Q: The target is a YcgL domain-containing protein from Pseudomonadota, possibly a single domain of it: MKCAVYRSNKKEGAYVYCADGFRLSELPDELQVMLGACEMVMNLQLDEHQKLGREDIQKVRQNLKQQGYHLQMPAKESIGVIEFN

The starting binder is a nanobody of 125 residues: QVQLQESGGGLVQAGGSLRLSCAASGHTDNILNMGWFRQAPGKEREFVGAIFWYSGRTSYADSVKDRFTISRDNAKNTVYLEMNNLKPEDTAVYYCAAAEIYSDRLARPDEYDYWGQGTQVTVSS

Modelled complex:
Amino acid sequence: MKCAVYRSNKKEGAYVYCADGFRLSELPDELQVMLGACEMVMNLQLDEHQKLGREDIQKVRQNLKQQGYHLQMPAKESIGVIEFN
Amino acid sequence: QVQLQESGGGLVQAGGSLRLSCAASGHTDNILNMGWFRQAPGKEREFVGAIFWYSGRTSYADSVKDRFTISRDNAKNTVYLEMNNLKPEDTAVYYCAAAEIYSDRLARPDEYDYWGQGTQVTVSS
């Protein structure tokens, strides 16, 4: 399963994974407003044992199949520590 | 974790107006939606309305459409419910809710991750 990964310029630490052929303009309008301009940072092949950092690869694959995209919000900080990626 | 605090509830005469506030505190950076729900005695919790945090777009239950308005103040991390032309059937405990997951099913309580304790609104005839 191929996808493109984009980083939001507006929402620091937010990423969106787009299925092959899914364009950023097809995101829900509310997400487009939050993410603003995005820059592609990589392409992934998710059928392999790809490490996604904080994300569950099975959840990402499910979202790509069901809706064409997966939103990764910035890391939560329970004690206000530095963001981890 | 997010804490939500409702305020502004009280007793008001039918036809009157009331504004509720919901202040969000804690780790609020990932809130995507905020909603208002209400529960009258002997009834199930009912959707009132919601706001998409970033776009400001709102959605309302049919029973309150054109009478209730939701707005936000980003500087205070606060959402408001302005209630006009109040009716006795609007009497309920009003709850604020927040979601960290994007959803277009805003009327469903299970789409919300955090809840306030509620504030009582009583509309007398």

How does it sit on the target?

A: All three CDR loops take part, with residues numbered sequentially along each chain. In CDR1, the backbone of D29 hydrogen-bonds to target K11, N30 meets target M73 and P74, and L32 lies against target M34 and M73. In CDR2, F52, S55 and R57 gather around the target's helical E30, while Y54 reaches target K11 and M34. In CDR3, E100 forms a salt bridge with target K76, and Y102 touches target P28, E30 and L31. These structures and all the outcomes are model predictions, so experiments might show something different.

Q: Binder F52 packs against target E30. What does F52→W do?

A: The design ranks about level with the start, which remains the parent, the best design so far. Tryptophan rests on E30 just as phenylalanine does, so the larger ring seems to be tolerated without adding anything.

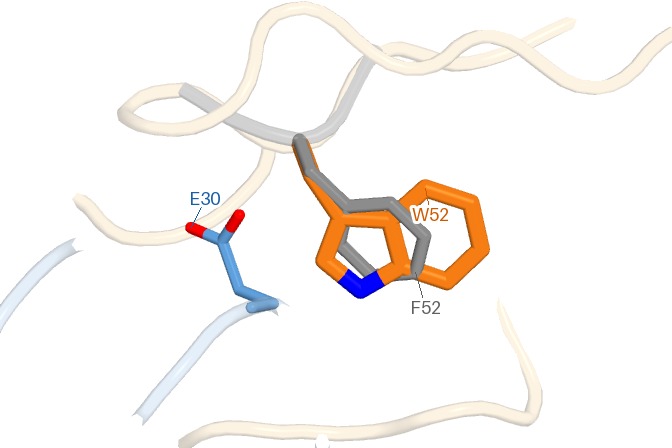
F52→W beside target E30, with the old side chain gray, the new one orange and target residues blue. Dashes in these pictures mark polar contacts in a single prediction; a bond that most other predictions lack is treated as absent in the text.

Q: Binder Y102 lies on target P28 and L31 and hydrogen-bonds to E30. How does Y102→N fare?

A: It is less likely to bind, by the model, and is dropped. No reliable placement emerges for the design. Asparagine can form hydrogen bonds, but it is probably too short and polar to cover the proline and leucine.

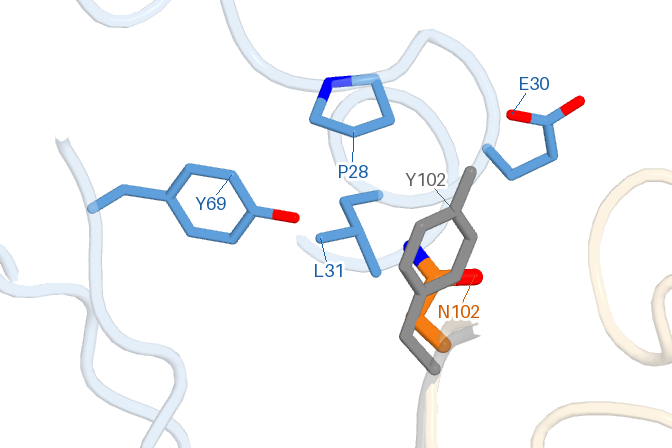
Y102→N laid onto the parent's pose, with target P28, E30, L31 and Y69.

Q: And Y102→V, a nonpolar residue facing the same patch?

A: This is inferior by the score, again with an uncertain pose, so tyrosine stays. Hydrophobicity alone appears insufficient: valine lacks the reach and broad face of the ring.

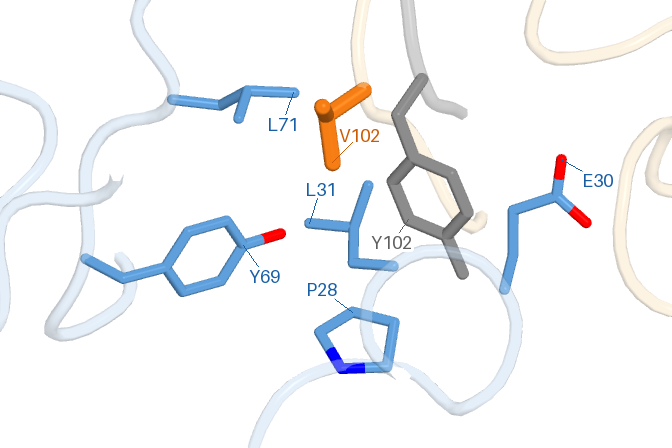
Y102→V with target P28, E30, L31, Y69 and L71.

Q: Binder N30 packs on target M73 and hydrogen-bonds to the backbone of P74. What about N30→D?

A: The model predicts weaker binding and cannot place the design with confidence. Aspartate has nearly the same shape but lacks the amide NH2, which probably donates a hydrogen bond to the P74 carbonyl. The parent keeps N30.

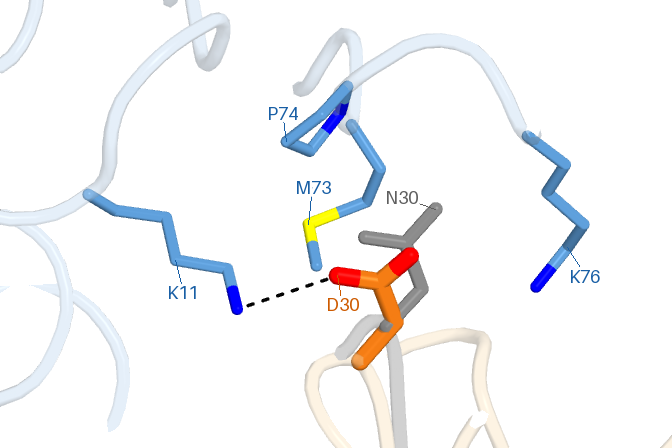
N30→D with target K11, M73, P74 and K76.

Q: Y114, in the binder's CDR3, only grazes target K76. What happens with Y114→N?

A: The ranking hardly moves, and the parent is unchanged. Asparagine has no lasting contact with the target, which suggests that the glancing touch contributes little.

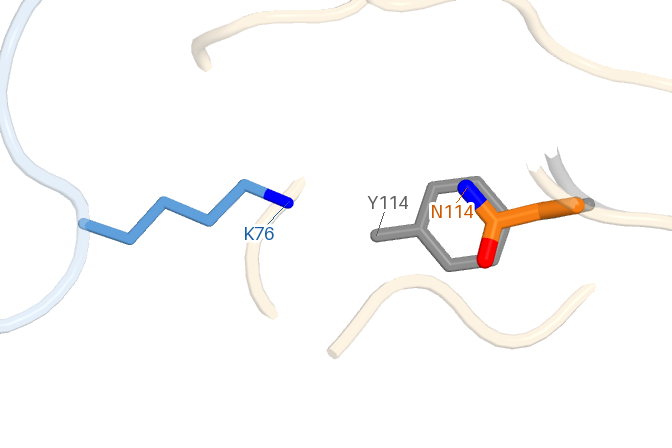
Y114→N near target K76.

Q: Binder D29 bonds to target K11 through its backbone. How does D29→N compare?

A: It ranks better and becomes the parent. N29 keeps the backbone bond and adds another hydrogen bond to K11, which may account for the gain. An acid might seem the natural partner for lysine, but the aspartate forms no salt bridge with it in the predicted structure.

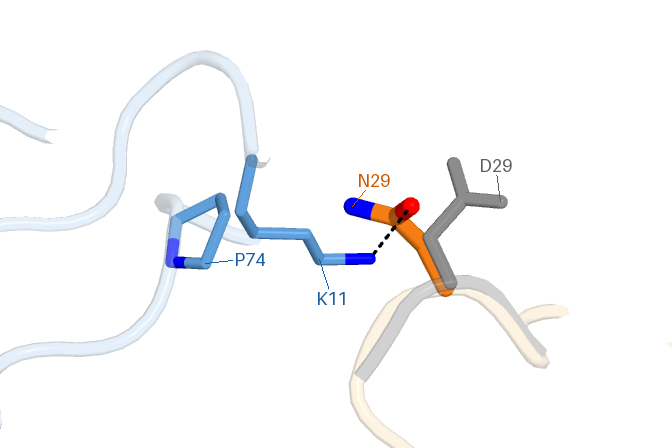
D29→N with target K11 and P74.

Q: Back at binder F52, which rests on target E30, what comes of F52→Y?

A: Tighter binding is predicted, and Y52 is carried forward. The ring still packs on E30 with no new hydrogen bond, so the contacts do not explain why tyrosine helps where tryptophan makes no difference.

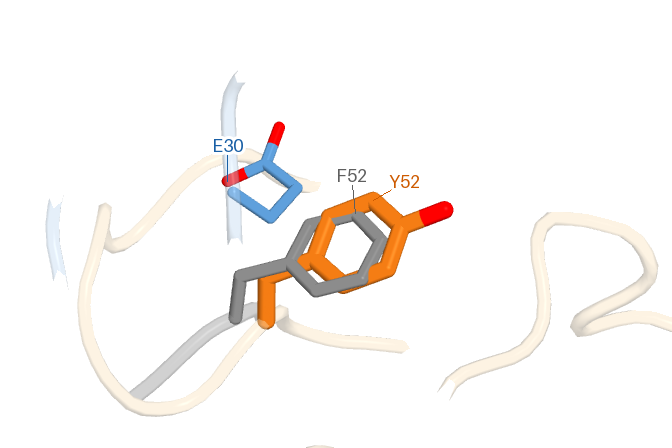
F52→Y beside target E30.

Q: G26→F/Y54→V changes two binder loops. G26 has no steady hold on the target, while Y54 hydrogen-bonds to K11 and packs on K11 and M34. What is the result?

A: The design is far less likely to bind, by the model, and neither substitution is kept. Its pose is unreliable. Losing the tyrosine's contacts is a plausible cause, but replacing glycine with a bulky ring could also distort CDR1, and this design cannot separate the two.

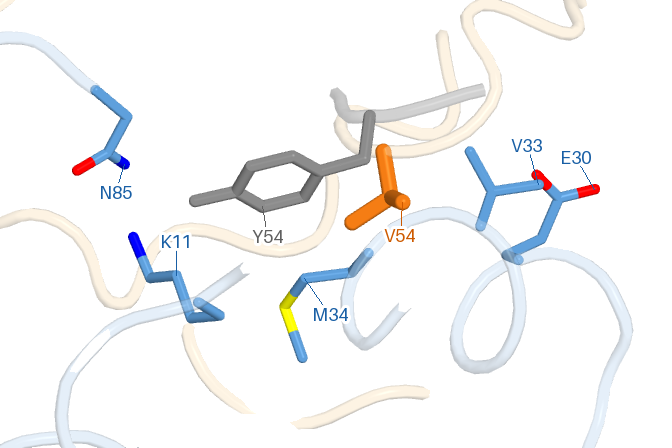
Y54→V laid onto the parent's pose, with target K11, E30, V33, M34 and N85.

Q: Binder N29 has two hydrogen bonds to target K11. What does N29→Y give?

A: It is about equal to the parent by the score, so N29 stays. Tyrosine keeps the backbone bond to K11 and loses the other, while packing on target K11 and P74 and hydrogen-bonding to the backbone of E12. The gains and the loss may cancel; touching more residues does not guarantee a better prediction.

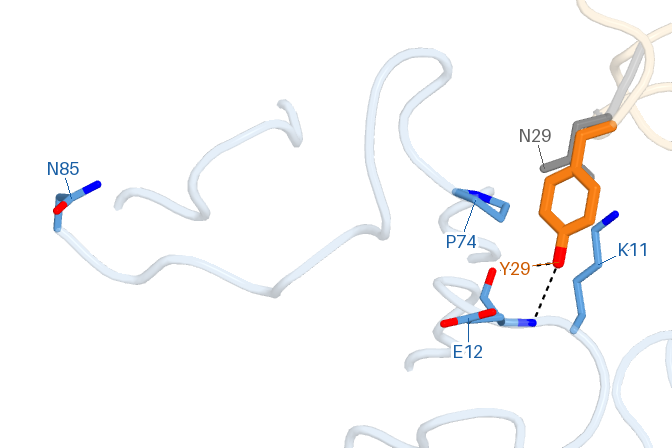
N29→Y with target K11, E12, P74 and N85.

Q: In the current parent, Y102 packs on target P28, E30 and L31. What about Y102→D?

A: It ranks far worse and is discarded, with no dependable pose. Like asparagine and valine, aspartate gives up the ring, the likely common cause. It would also bring a negative charge close to target E30.

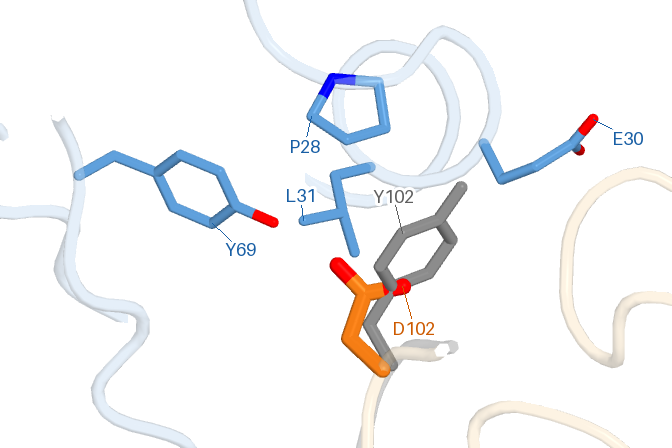
Y102→D laid onto the parent's pose, with target P28, E30, L31 and Y69.

Q: Binder W53 makes no stable target contact, and Y114 just brushes target K76. How does W53→N/Y114→F do?

A: This design is superior by the score, and both substitutions enter the parent. F114 has no consistent contact, while N53 hydrogen-bonds through its backbone to target E30. Its neighbours shift too. Binder Y54 gains a backbone bond to E30 and packs on target E30 and V33, though no longer on K11. Binder S55 loses its packing on V33, and R57 its salt bridge to E30. CDR2 seems to settle differently around the glutamate, but neither substitution appears alone, so the credit belongs to the pair.

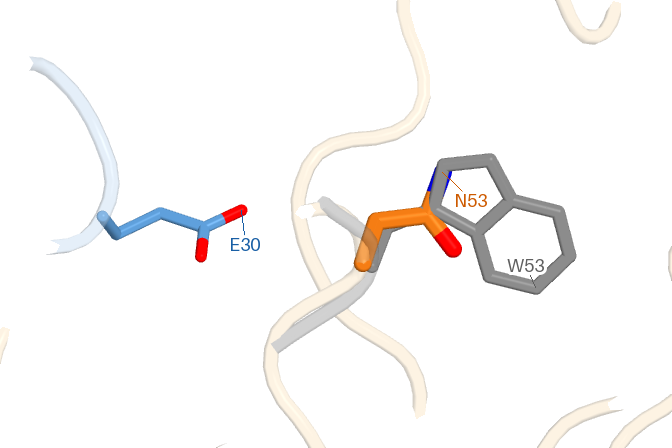
W53→N beside target E30.

Q: Binder S55 now hydrogen-bonds to target E30 through both backbone and side chain. What follows from S55→G?

A: The design is predicted to bind much more weakly, so serine is retained. The model finds no convincing placement. Glycine removes a hydroxyl well suited to a carboxylate, and its flexibility may loosen the backbone that also holds E30.

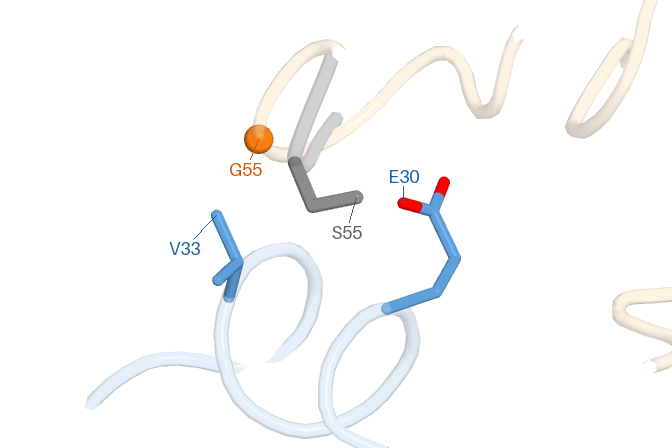
S55→G laid onto the parent's pose, with target E30 and V33.

Q: Binder Y54 hydrogen-bonds to target K11, makes a backbone bond to E30, and packs on E30, V33 and M34. What does Y54→F change?

A: It is far inferior by the score and is not adopted. Phenylalanine keeps the backbone bond and the packing on E30 and M34, but loses the K11 bond and the V33 contact. Only the hydroxyl is removed, so that group probably anchors the ring by its link to K11.

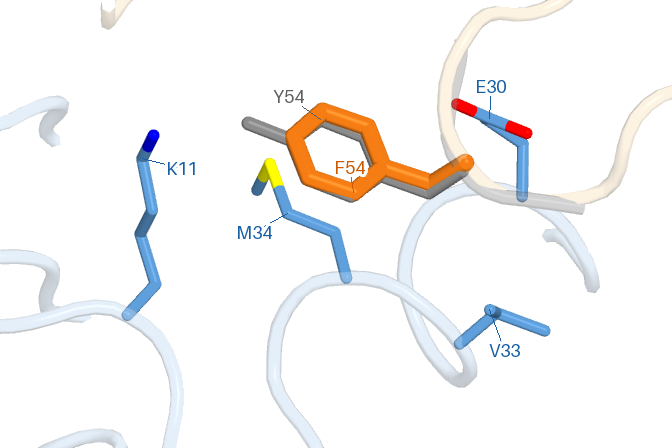
Y54→F with target K11, E30, V33 and M34.

Q: Binder L32 sits against target M34 and M73. How about L32→M?

A: By the model, this design is more likely to bind, and it takes over as parent. M32 touches the same two methionines. Its longer, more flexible side chain may fit them more snugly, though the contacts alone do not show why it helps.

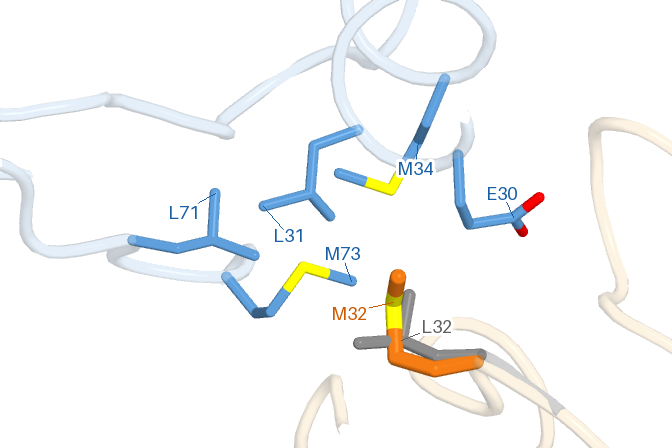
L32→M with target E30, L31, M34, L71 and M73.

Q: Binder R57 no longer has a steady partner on the target. What is the effect of R57→A?

A: The two designs rank about the same, and the parent keeps arginine. Alanine makes no regular contact either. With the salt bridge already gone, there is apparently little to lose.

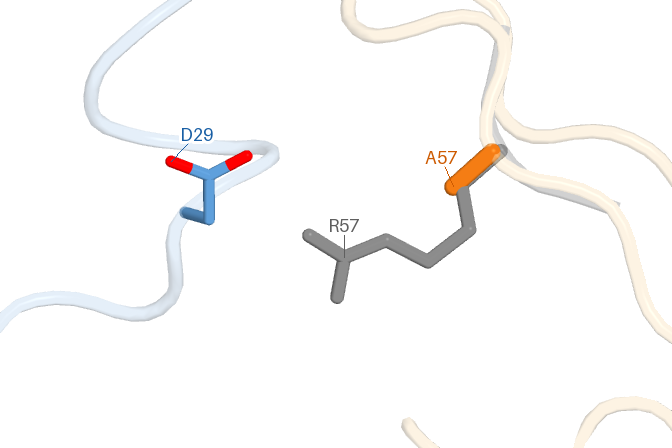
R57→A near target D29.

Q: Binder N30 still packs on target M73 and bonds to the P74 backbone. How does N30→S turn out?

A: Much weaker binding is predicted, so N30 remains. Serine only skims target M73 and K76, and the P74 bond disappears. Together with the aspartate result, this suggests that the position needs both asparagine's length and its hydrogen-bond donor.

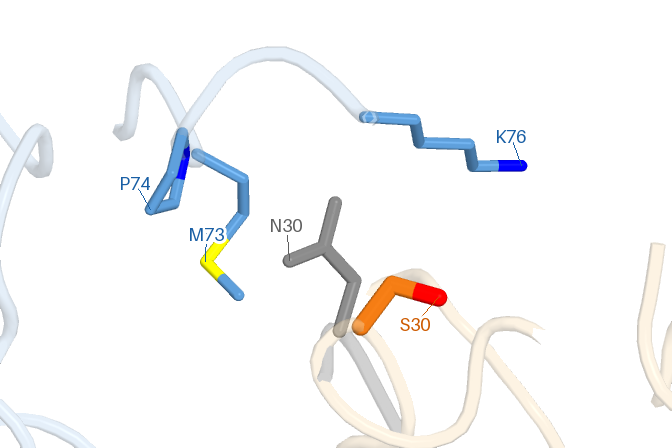
N30→S with target M73, P74 and K76.

Q: Binder Y54 spans target K11, E30, V33 and M34. What happens with Y54→H?

A: It ranks far worse, and tyrosine is kept. The pose becomes uncertain. Histidine is aromatic and polar, but its smaller ring probably cannot reach K11 while covering the helix. Phenylalanine and valine also lack that distant hydroxyl.

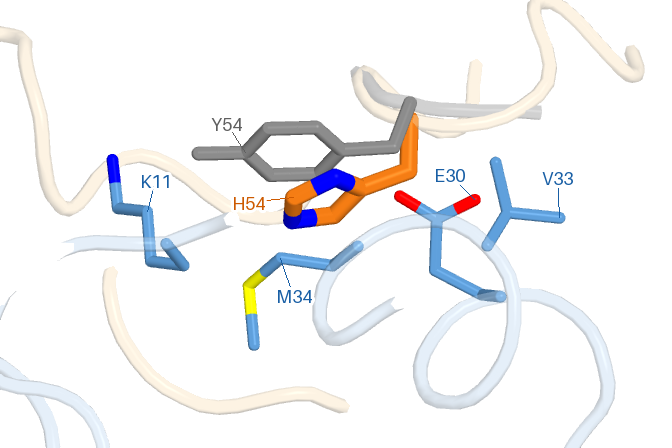
Y54→H laid onto the parent's pose, with target K11, E30, V33 and M34.

Q: Which design is best overall?

A: The one carrying D29→N/L32→M/F52→Y/W53→N/Y114→F. It ranks far better than the start, with moderate confidence in its predicted interface. Its sequence is: QVQLQESGGGLVQAGGSLRLSCAASGHTNNIMNMGWFRQAPGKEREFVGAIYNYSGRTSYADSVKDRFTISRDNAKNTVYLEMNNLKPEDTAVYYCAAAEIYSDRLARPDEYDFWGQGTQVTVSS

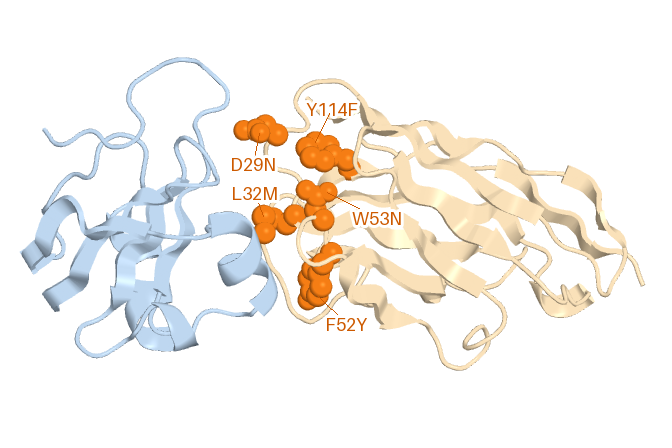
The whole final complex, with the target pale blue, the binder pale orange and the side chains that differ from the start as orange spheres.

Q: What does this target want from a binder?

A: The predictions favor a CDR2 that surrounds target E30, with backbone hydrogen bonds from binder N53, Y54 and S55, the serine hydroxyl, and packing from Y52. They favor tyrosine at 54, linking target K11 to V33 and M34, and a large ring at 102, over target P28 and L31.

In CDR1, they favor asparagine at 30 for the target's P74 backbone, methionine at 32 against M34 and M73, and a neutral residue at 29 beside K11, either asparagine or tyrosine. Binder E100 keeps its salt bridge to target K76, though no substitution tests its value. Position 114 appears tolerant, as does 57 once its salt bridge is gone.

The substitutions to avoid, by these predictions, are small residues at 102, aspartate or serine at 30, glycine at 55, and anything at 54 that gives up tyrosine's reach or its hydroxyl.